# Mutating a minibinder against a Clostridium transglycosylase

Target, a transglycosylase from Clostridium: MATIKYKVIKCDECNHEFKLKPKIMKVKTINNQINSESVDRHYFLCPKCKHRYVVMYQDQKIKDNLKSMELIRQKASELKVNDIRYERLALEHNKLKQQNLNQSRAYKRVYGS

Starting binder: EEEEEFAAYLRYASRHGFDLAALVLDQYKENGGESSALLGAAELFMSFGKVRLEELEEEEEEE

Here is the predicted structure of the unmutated complex.
Amino acid sequence: MATIKYKVIKCDECNHEFKLKPKIMKVKTINNQINSESVDRHYFLCPKCKHRYVVMYQDQKIKDNLKSMELIRQKASELKVNDIRYERLALEHNKLKQQNLNQSRAYKRVYGS
Amino acid sequence: EEEEEFAAYLRYASRHGFDLAALVLDQYKENGGESSALLGAAELFMSFGKVRLEELEEEEEEE
Repeated sequence: MATIKYKVIKCDECNHEFKLKPKIMKVKTINNQINSESVDRHYFLCPKCKHRYVVMYQDQKIKDNLKSMELIRQKASELKVNDIRYERLALEHNKLKQQNLNQSRAYKRVYGS
Repeated sequence: EEEEEFAAYLRYASRHGFDLAALVLDQYKENGGESSALLGAAELFMSFGKVRLEELEEEEEEE
């Protein structure tokens, strides 16, 4: 049975050390005026100096891609060793992964870190 | 309300842990690969993915 070890991290700004526990993660929704979609900023703050660390951006497309990637992995897990369908599933999975990386990076350029 | 948001986040992070770690690692690289805080965040999501995977394996062993 695995246990989660919360790593002690050091704030880049003030050198304060703290454990990065899931409860300090925050999500702030940003309204995207261009296409009326909501963008979620996932971040945490240093508990001492309040410096913001943006860990990722997500929108509905990214969330949908994550679900599709999970389904692809599930489908792949049902295949026998050396099934020729592995290559097609891997290509589709990588395509969705790259879409998510590109989109999240684009949001970072617009909304910042 | 804060506990509800926390529980929902845990379920989400556990379900997609490895994929979320990849997104955070991309941010880490964009930040020059020097932020221990972002690397720690990536490791947290990776840990959630590992726990989720082990839970699924244990369920397969049920009678």

All structures and binding outcomes here are computed predictions, not measurements.

## Variant 1: Y to F at position 12, D to E at 19, L to E at 44

In the starting binder, our first template, Y12 hydrogen-bonds to target Q58, D19 pairs with target R73, and L44 rests on target Y6 and L20. With these mutations, predicted affinity falls sharply. No reliable pose emerges. A charge at the hydrophobic position 44 is a plausible culprit, though it isn't tested alone.

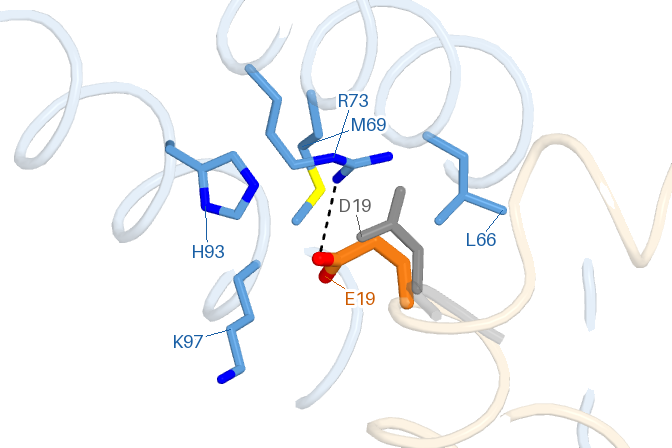
D to E at position 19 (old side chain gray, new orange) beside target L66, M69 and R73 (blue). Throughout, dashed lines are the polar contacts of just the one model drawn; the description keeps to bonds found in a majority of the models.

## Variant 2: A to V at position 37, A to Y at 41

Binder A37 sits against target F44 and Y53, and A41 against target V55. This pair greatly weakens predicted affinity and leaves the placement uncertain. The second helix probably lies too close to the target's strands to take the extra bulk.

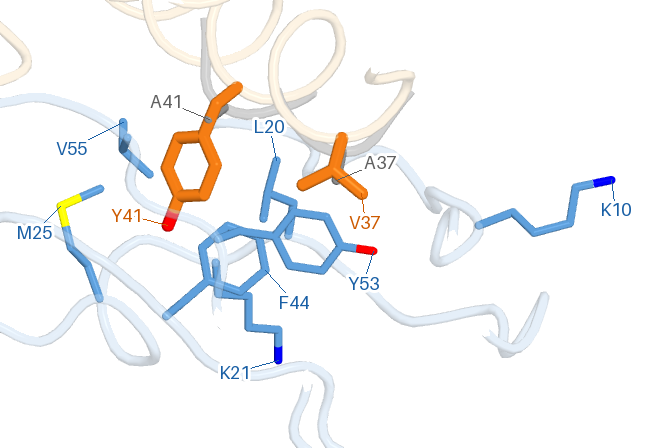
A to V at position 37 and A to Y at 41, with target F44, Y53 and V55.

## Variant 3: A to T at position 22, S to T at 35, A to L at 41

Binder A22 grazes target K97 and L101, loop residue S35 hydrogen-bonds to target D12, and A41 meets target V55. Introduced into the template, the mutations produce a predicted loss in binding, with no dependable pose. Crowding at 41 would fit both this variant and the previous one.

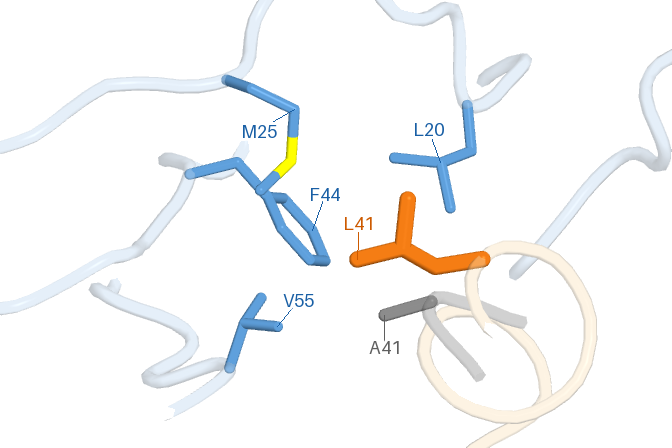
A to L at position 41, near target F44 and V55.

## Variant 4: D to Q at position 19, F to V at 45

Binder D19 touches target L66 and forms a salt bridge with R73, while F45 covers target M25 and M56. Should the binder carry both mutations, its affinity is expected to drop steeply. The complex is unresolved, but glutamine lacks the charge and valine the ring's reach, so either could contribute.

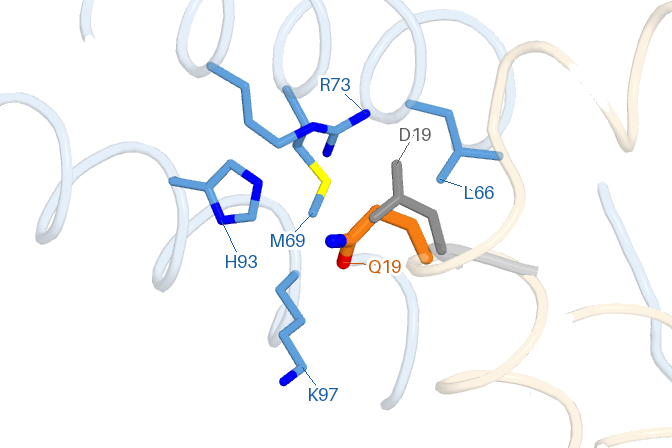
D to Q at position 19, near target L66 and R73.

## Variant 5: L to I at position 20, F to D at 45

Binder L20 and F45 both lean on target M56. These mutations weaken modelled affinity severely, and no convincing pose remains. Aspartate is probably costly to bury against methionines, although the branched isoleucine may also fit poorly.

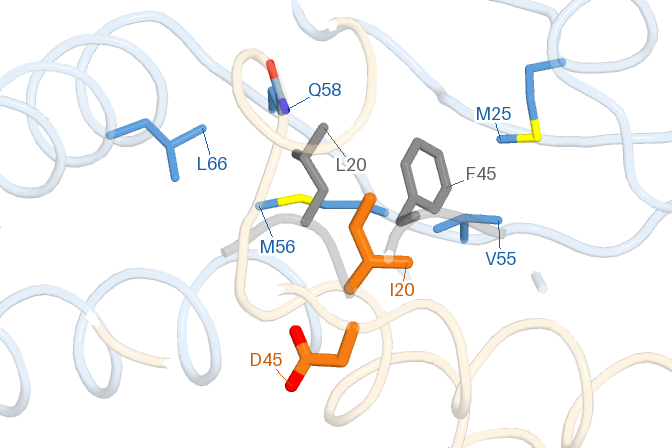
L to I at position 20 and F to D at 45, with target M25 and M56.

## Variant 6: Y to D at position 12, S to P at 47

Binder Y12 lies against target Q58, and S47 only brushes target I4. In the template, the pair produces a large predicted loss in binding. There is no trustworthy pose to inspect, but proline likely disrupts the second helix, and aspartate gives up the tyrosine's packing surface.

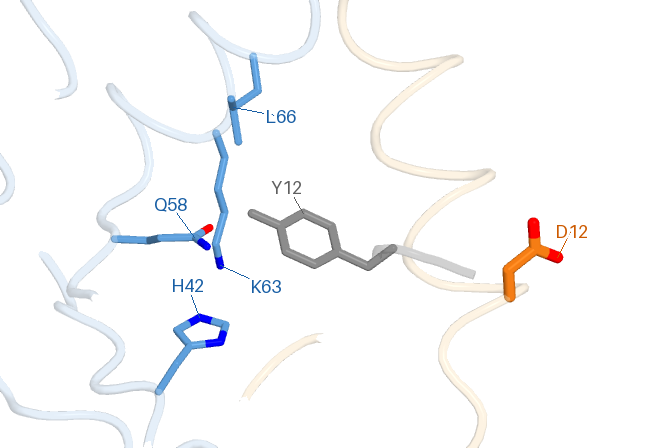
Y to D at position 12, laid onto the template's pose near target H42 and Q58.

## Variant 7: F to M at position 6, H to Y at 16

On the binder's first helix, F6 contacts target P22 and K23, and H16 contacts target L66. Should the binder carry these mutations, its affinity is predicted to rise, and this becomes the template. M6 keeps the same partners, while Y16 spans target L66, K67 and E70. That wider coverage of a target helix may explain the gain, though neither mutation is isolated.

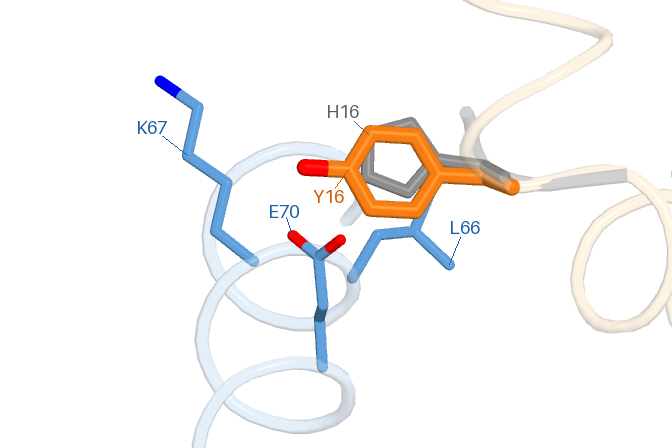
H to Y at position 16, with target L66, K67 and E70.

## Variant 8: Q to L at position 27, S to Y at 47, E to Y at 54

Binder Q27 hydrogen-bonds to target K108, while S47 and E54 skim target I4 and A2, respectively. The trio greatly weakens predicted affinity. With no settled pose, the lost hydrogen bond, leucine's shape and the two bulky tyrosines can't be told apart as causes.

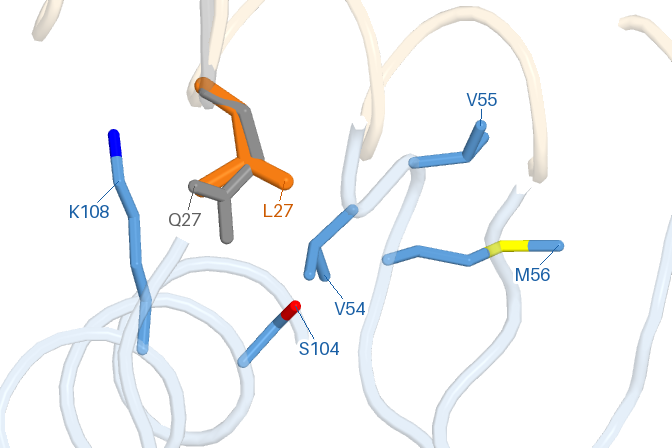
Q to L at position 27, near target V55 and K108.

## Variant 9: E to D at position 30, A to E at 41, L to I at 44

Binder E30 pairs with target R105, A41 touches target V55, and L44 touches target Y6 and L20. Introduced together, the mutations produce a heavy loss in computed binding, without a credible pose. Position 41 is again suspect, since glutamate brings both bulk and charge to a hydrophobic spot.

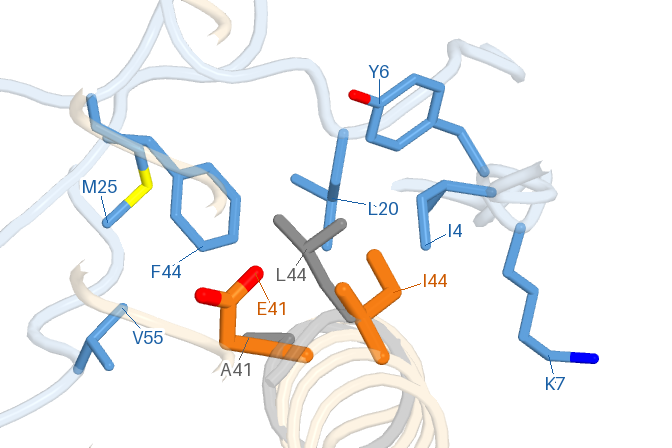
L to I at position 44 and A to E at 41, with target Y6, L20 and V55.

## Variant 10: Y to F at position 9, F to R at 18

Binder Y9 contacts target M25 and V27 and hydrogen-bonds to target H42, while F18 has no regular partner. With both mutations, predicted affinity holds about steady, so the template stays. F9 shifts to target P22, and R18 approaches the like-charged target R73. Elsewhere, binder E59 gains a salt bridge to target K97 while some hydrophobic packing disappears, so gains and losses may cancel.

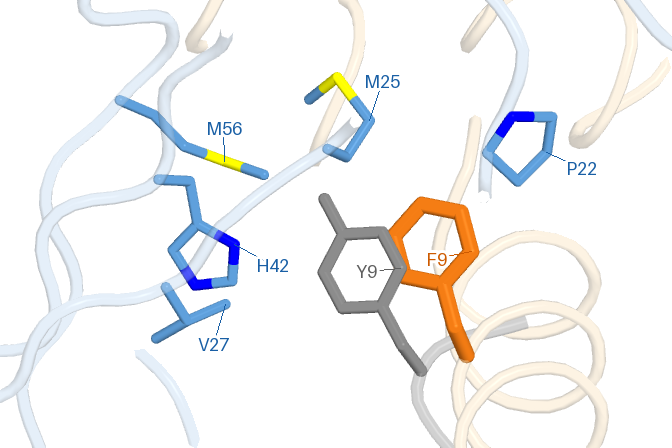
Y to F at position 9, with target P22, M25 and H42.

## Variant 11: Y to F at position 16, N to A at 31, L to R at 38

Binder Y16 lies along target L66, K67 and E70, N31 hydrogen-bonds to target K108, and L38 meets target V55. This set weakens expected affinity drastically, leaving no clear placement. Arginine against a hydrophobic strand seems a likely problem, possibly compounded by the missing hydrogen bond.

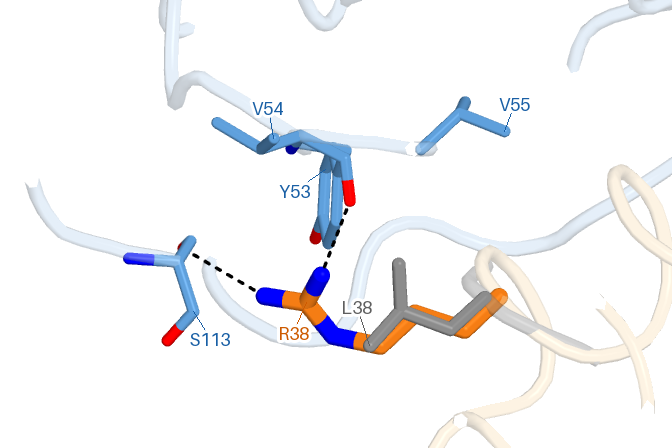
L to R at position 38, near target Y53 and V55.

## Variant 12: Q to M at position 27, E to D at 43, V to R at 51

Binder Q27 hydrogen-bonds to target K108, E43 pairs with target K7, and V51 touches target A2 and I4. Introduced into the template, these produce a predicted gain in binding, and all three are carried forward. M27 nestles against target V54, V55, Y57 and K108. D43 hardly reaches K7, and R51 keeps the valine's partners. Flexible methionine filling a largely hydrophobic site is the most suggestive change, but the credit remains shared.

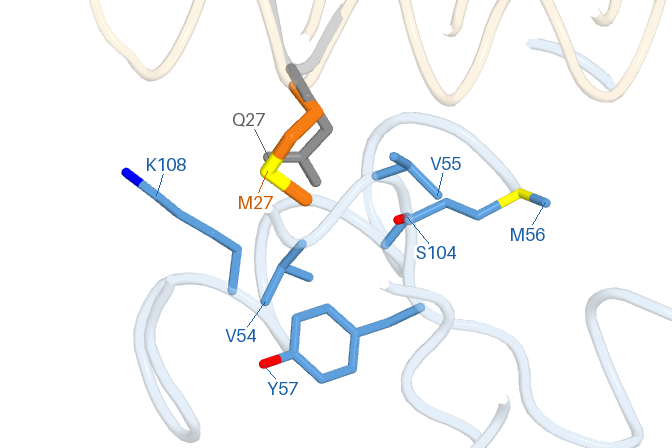
Q to M at position 27, with target V54, V55, Y57 and K108.

## Variant 13: E to D at position 5, F to R at 18, E to D at 63

None of these binder residues consistently touches the target. Should the binder carry the mutations, its affinity is predicted to fall. Neither aspartate finds a partner, and R18 again sits near target R73. Repulsion may contribute, perhaps offset by other changes in variant 10.

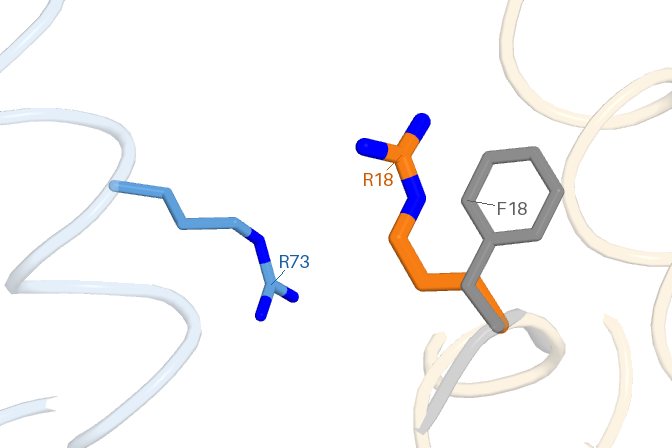
F to R at position 18, beside target R73.

## Variant 14: Y to F at position 9, N to E at 31, M to E at 46

Binder Y9 now touches target M25, N31 hydrogen-bonds to target S113, and M46 has no lasting target contact. The combination strongly weakens predicted affinity, and the pose is uncertain. Since F9 is tolerated in variant 10, the new glutamates look more suspect.

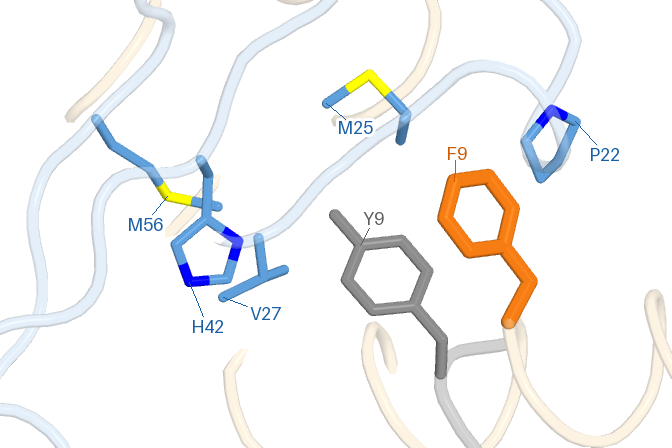
Y to F at position 9, laid onto the template's pose near target P22, M25 and H42.

## Variant 15: L to I at position 23, G to A at 49

Binder L23 fits among target M56, N100 and L101, while G49 is off the interface. In the template, the pair produces a loss in modelled binding. I23 no longer reaches N100, and binder L38 and R51 lose target Y53 and I4, respectively. Branching nearer the backbone may alter how the helix seats, though A49 could also matter.

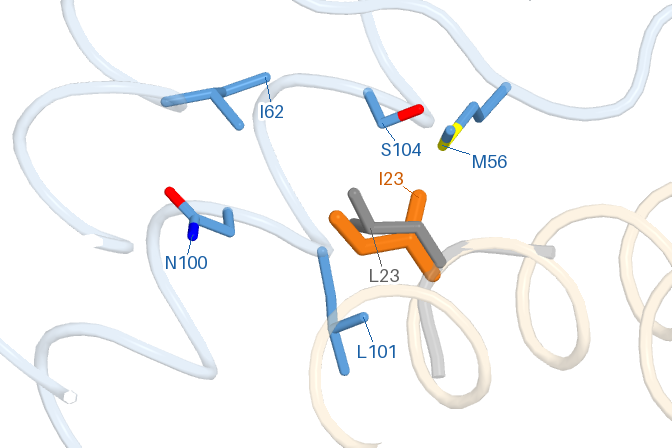
L to I at position 23, with target M56, N100 and L101.

## Variant 16: Y to F at position 9, Y to M at 12, E to A at 60

Binder Y9 rests on target M25, Y12 hydrogen-bonds to target Q58, and E60 has no stable partner. With these mutations, predicted affinity rises substantially, giving a new template. F9 covers target P22 and M25, M12 turns to target H42 and M56, and A60 stays uninvolved. Binder M27 also reaches M56. Fuller hydrophobic packing around M56 plausibly outweighs the lost hydrogen bond, although no single mutation can claim the gain.

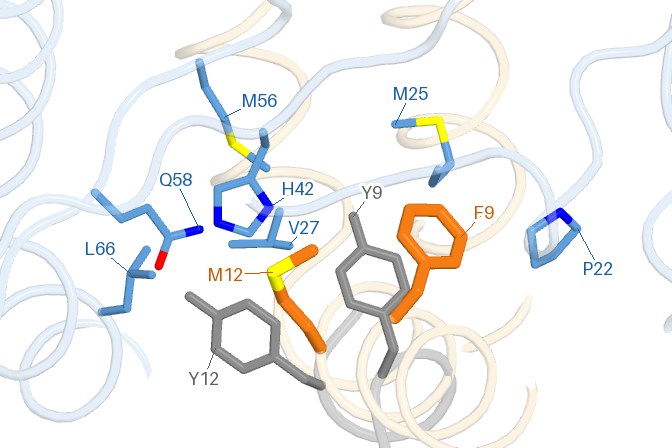
Y to M at position 12 and Y to F at 9, with target P22, M25, H42 and M56.

## Variant 17: L to S at position 10, M to F at 12, D to Q at 43

Binder L10 touches target P22, M12 touches target H42 and M56, and D43 now forms a salt bridge with target K7. This set greatly weakens predicted affinity. S10 loses contact, F12 points toward target Q58 and L66, and Q43 scarcely meets K7. Binder M27 also loses target M56. Thinner packing and the missing charge pair probably add up.

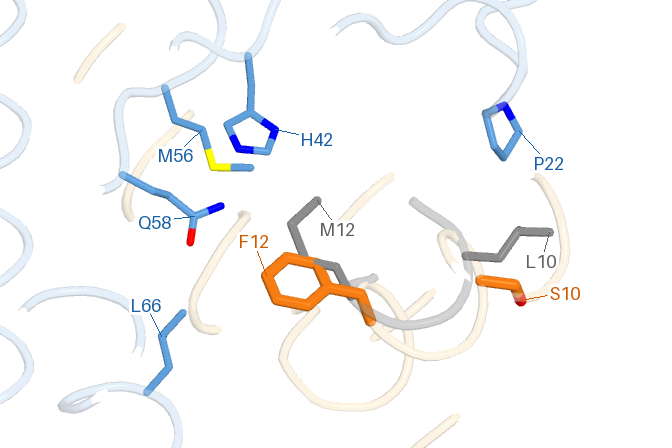
M to F at position 12 and L to S at 10, with target P22, M56 and Q58.

## What the predictions favor

The best design is variant 16, which also inherits the mutations of variants 7 and 12 and is predicted to bind far better than the start.

Final binder: EEEEEMAAFLRMASRYGFDLAALVLDMYKENGGESSALLGAADLFMSFGKRRLEELEEEAEEE

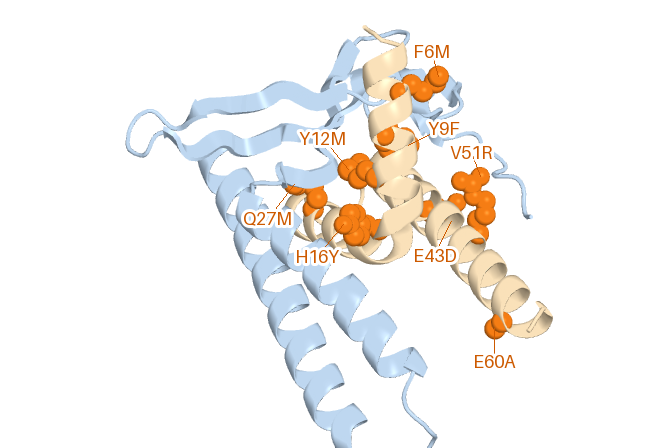
The final complex, with the target pale blue, the binder pale orange and mutated side chains as orange spheres.

The predictions favor a hydrophobic center, with binder M12, L20, L23, M27 and F45 surrounding target M56. Flexible methionine appears to suit positions 12 and 27. Around this center, binder M6, F9 and L10 cover target P22, aromatic Y16 lies along a target helix, L38 meets target Y53 and V55, and L44 meets target Y6 and L20.

At the rim, they favor complementary charges: binder D19 with target R73, D26 and E30 with target R105, D43 with target K7, and R15 with target E70.

The cautions are inferences, because the mutations always come in groups. The predictions favor keeping binder positions 37 and 41 small and leucine at 23. They disfavor charges at 38, 41, 44 and 45, proline within the second helix and, more tentatively, arginine at 18 beside target R73.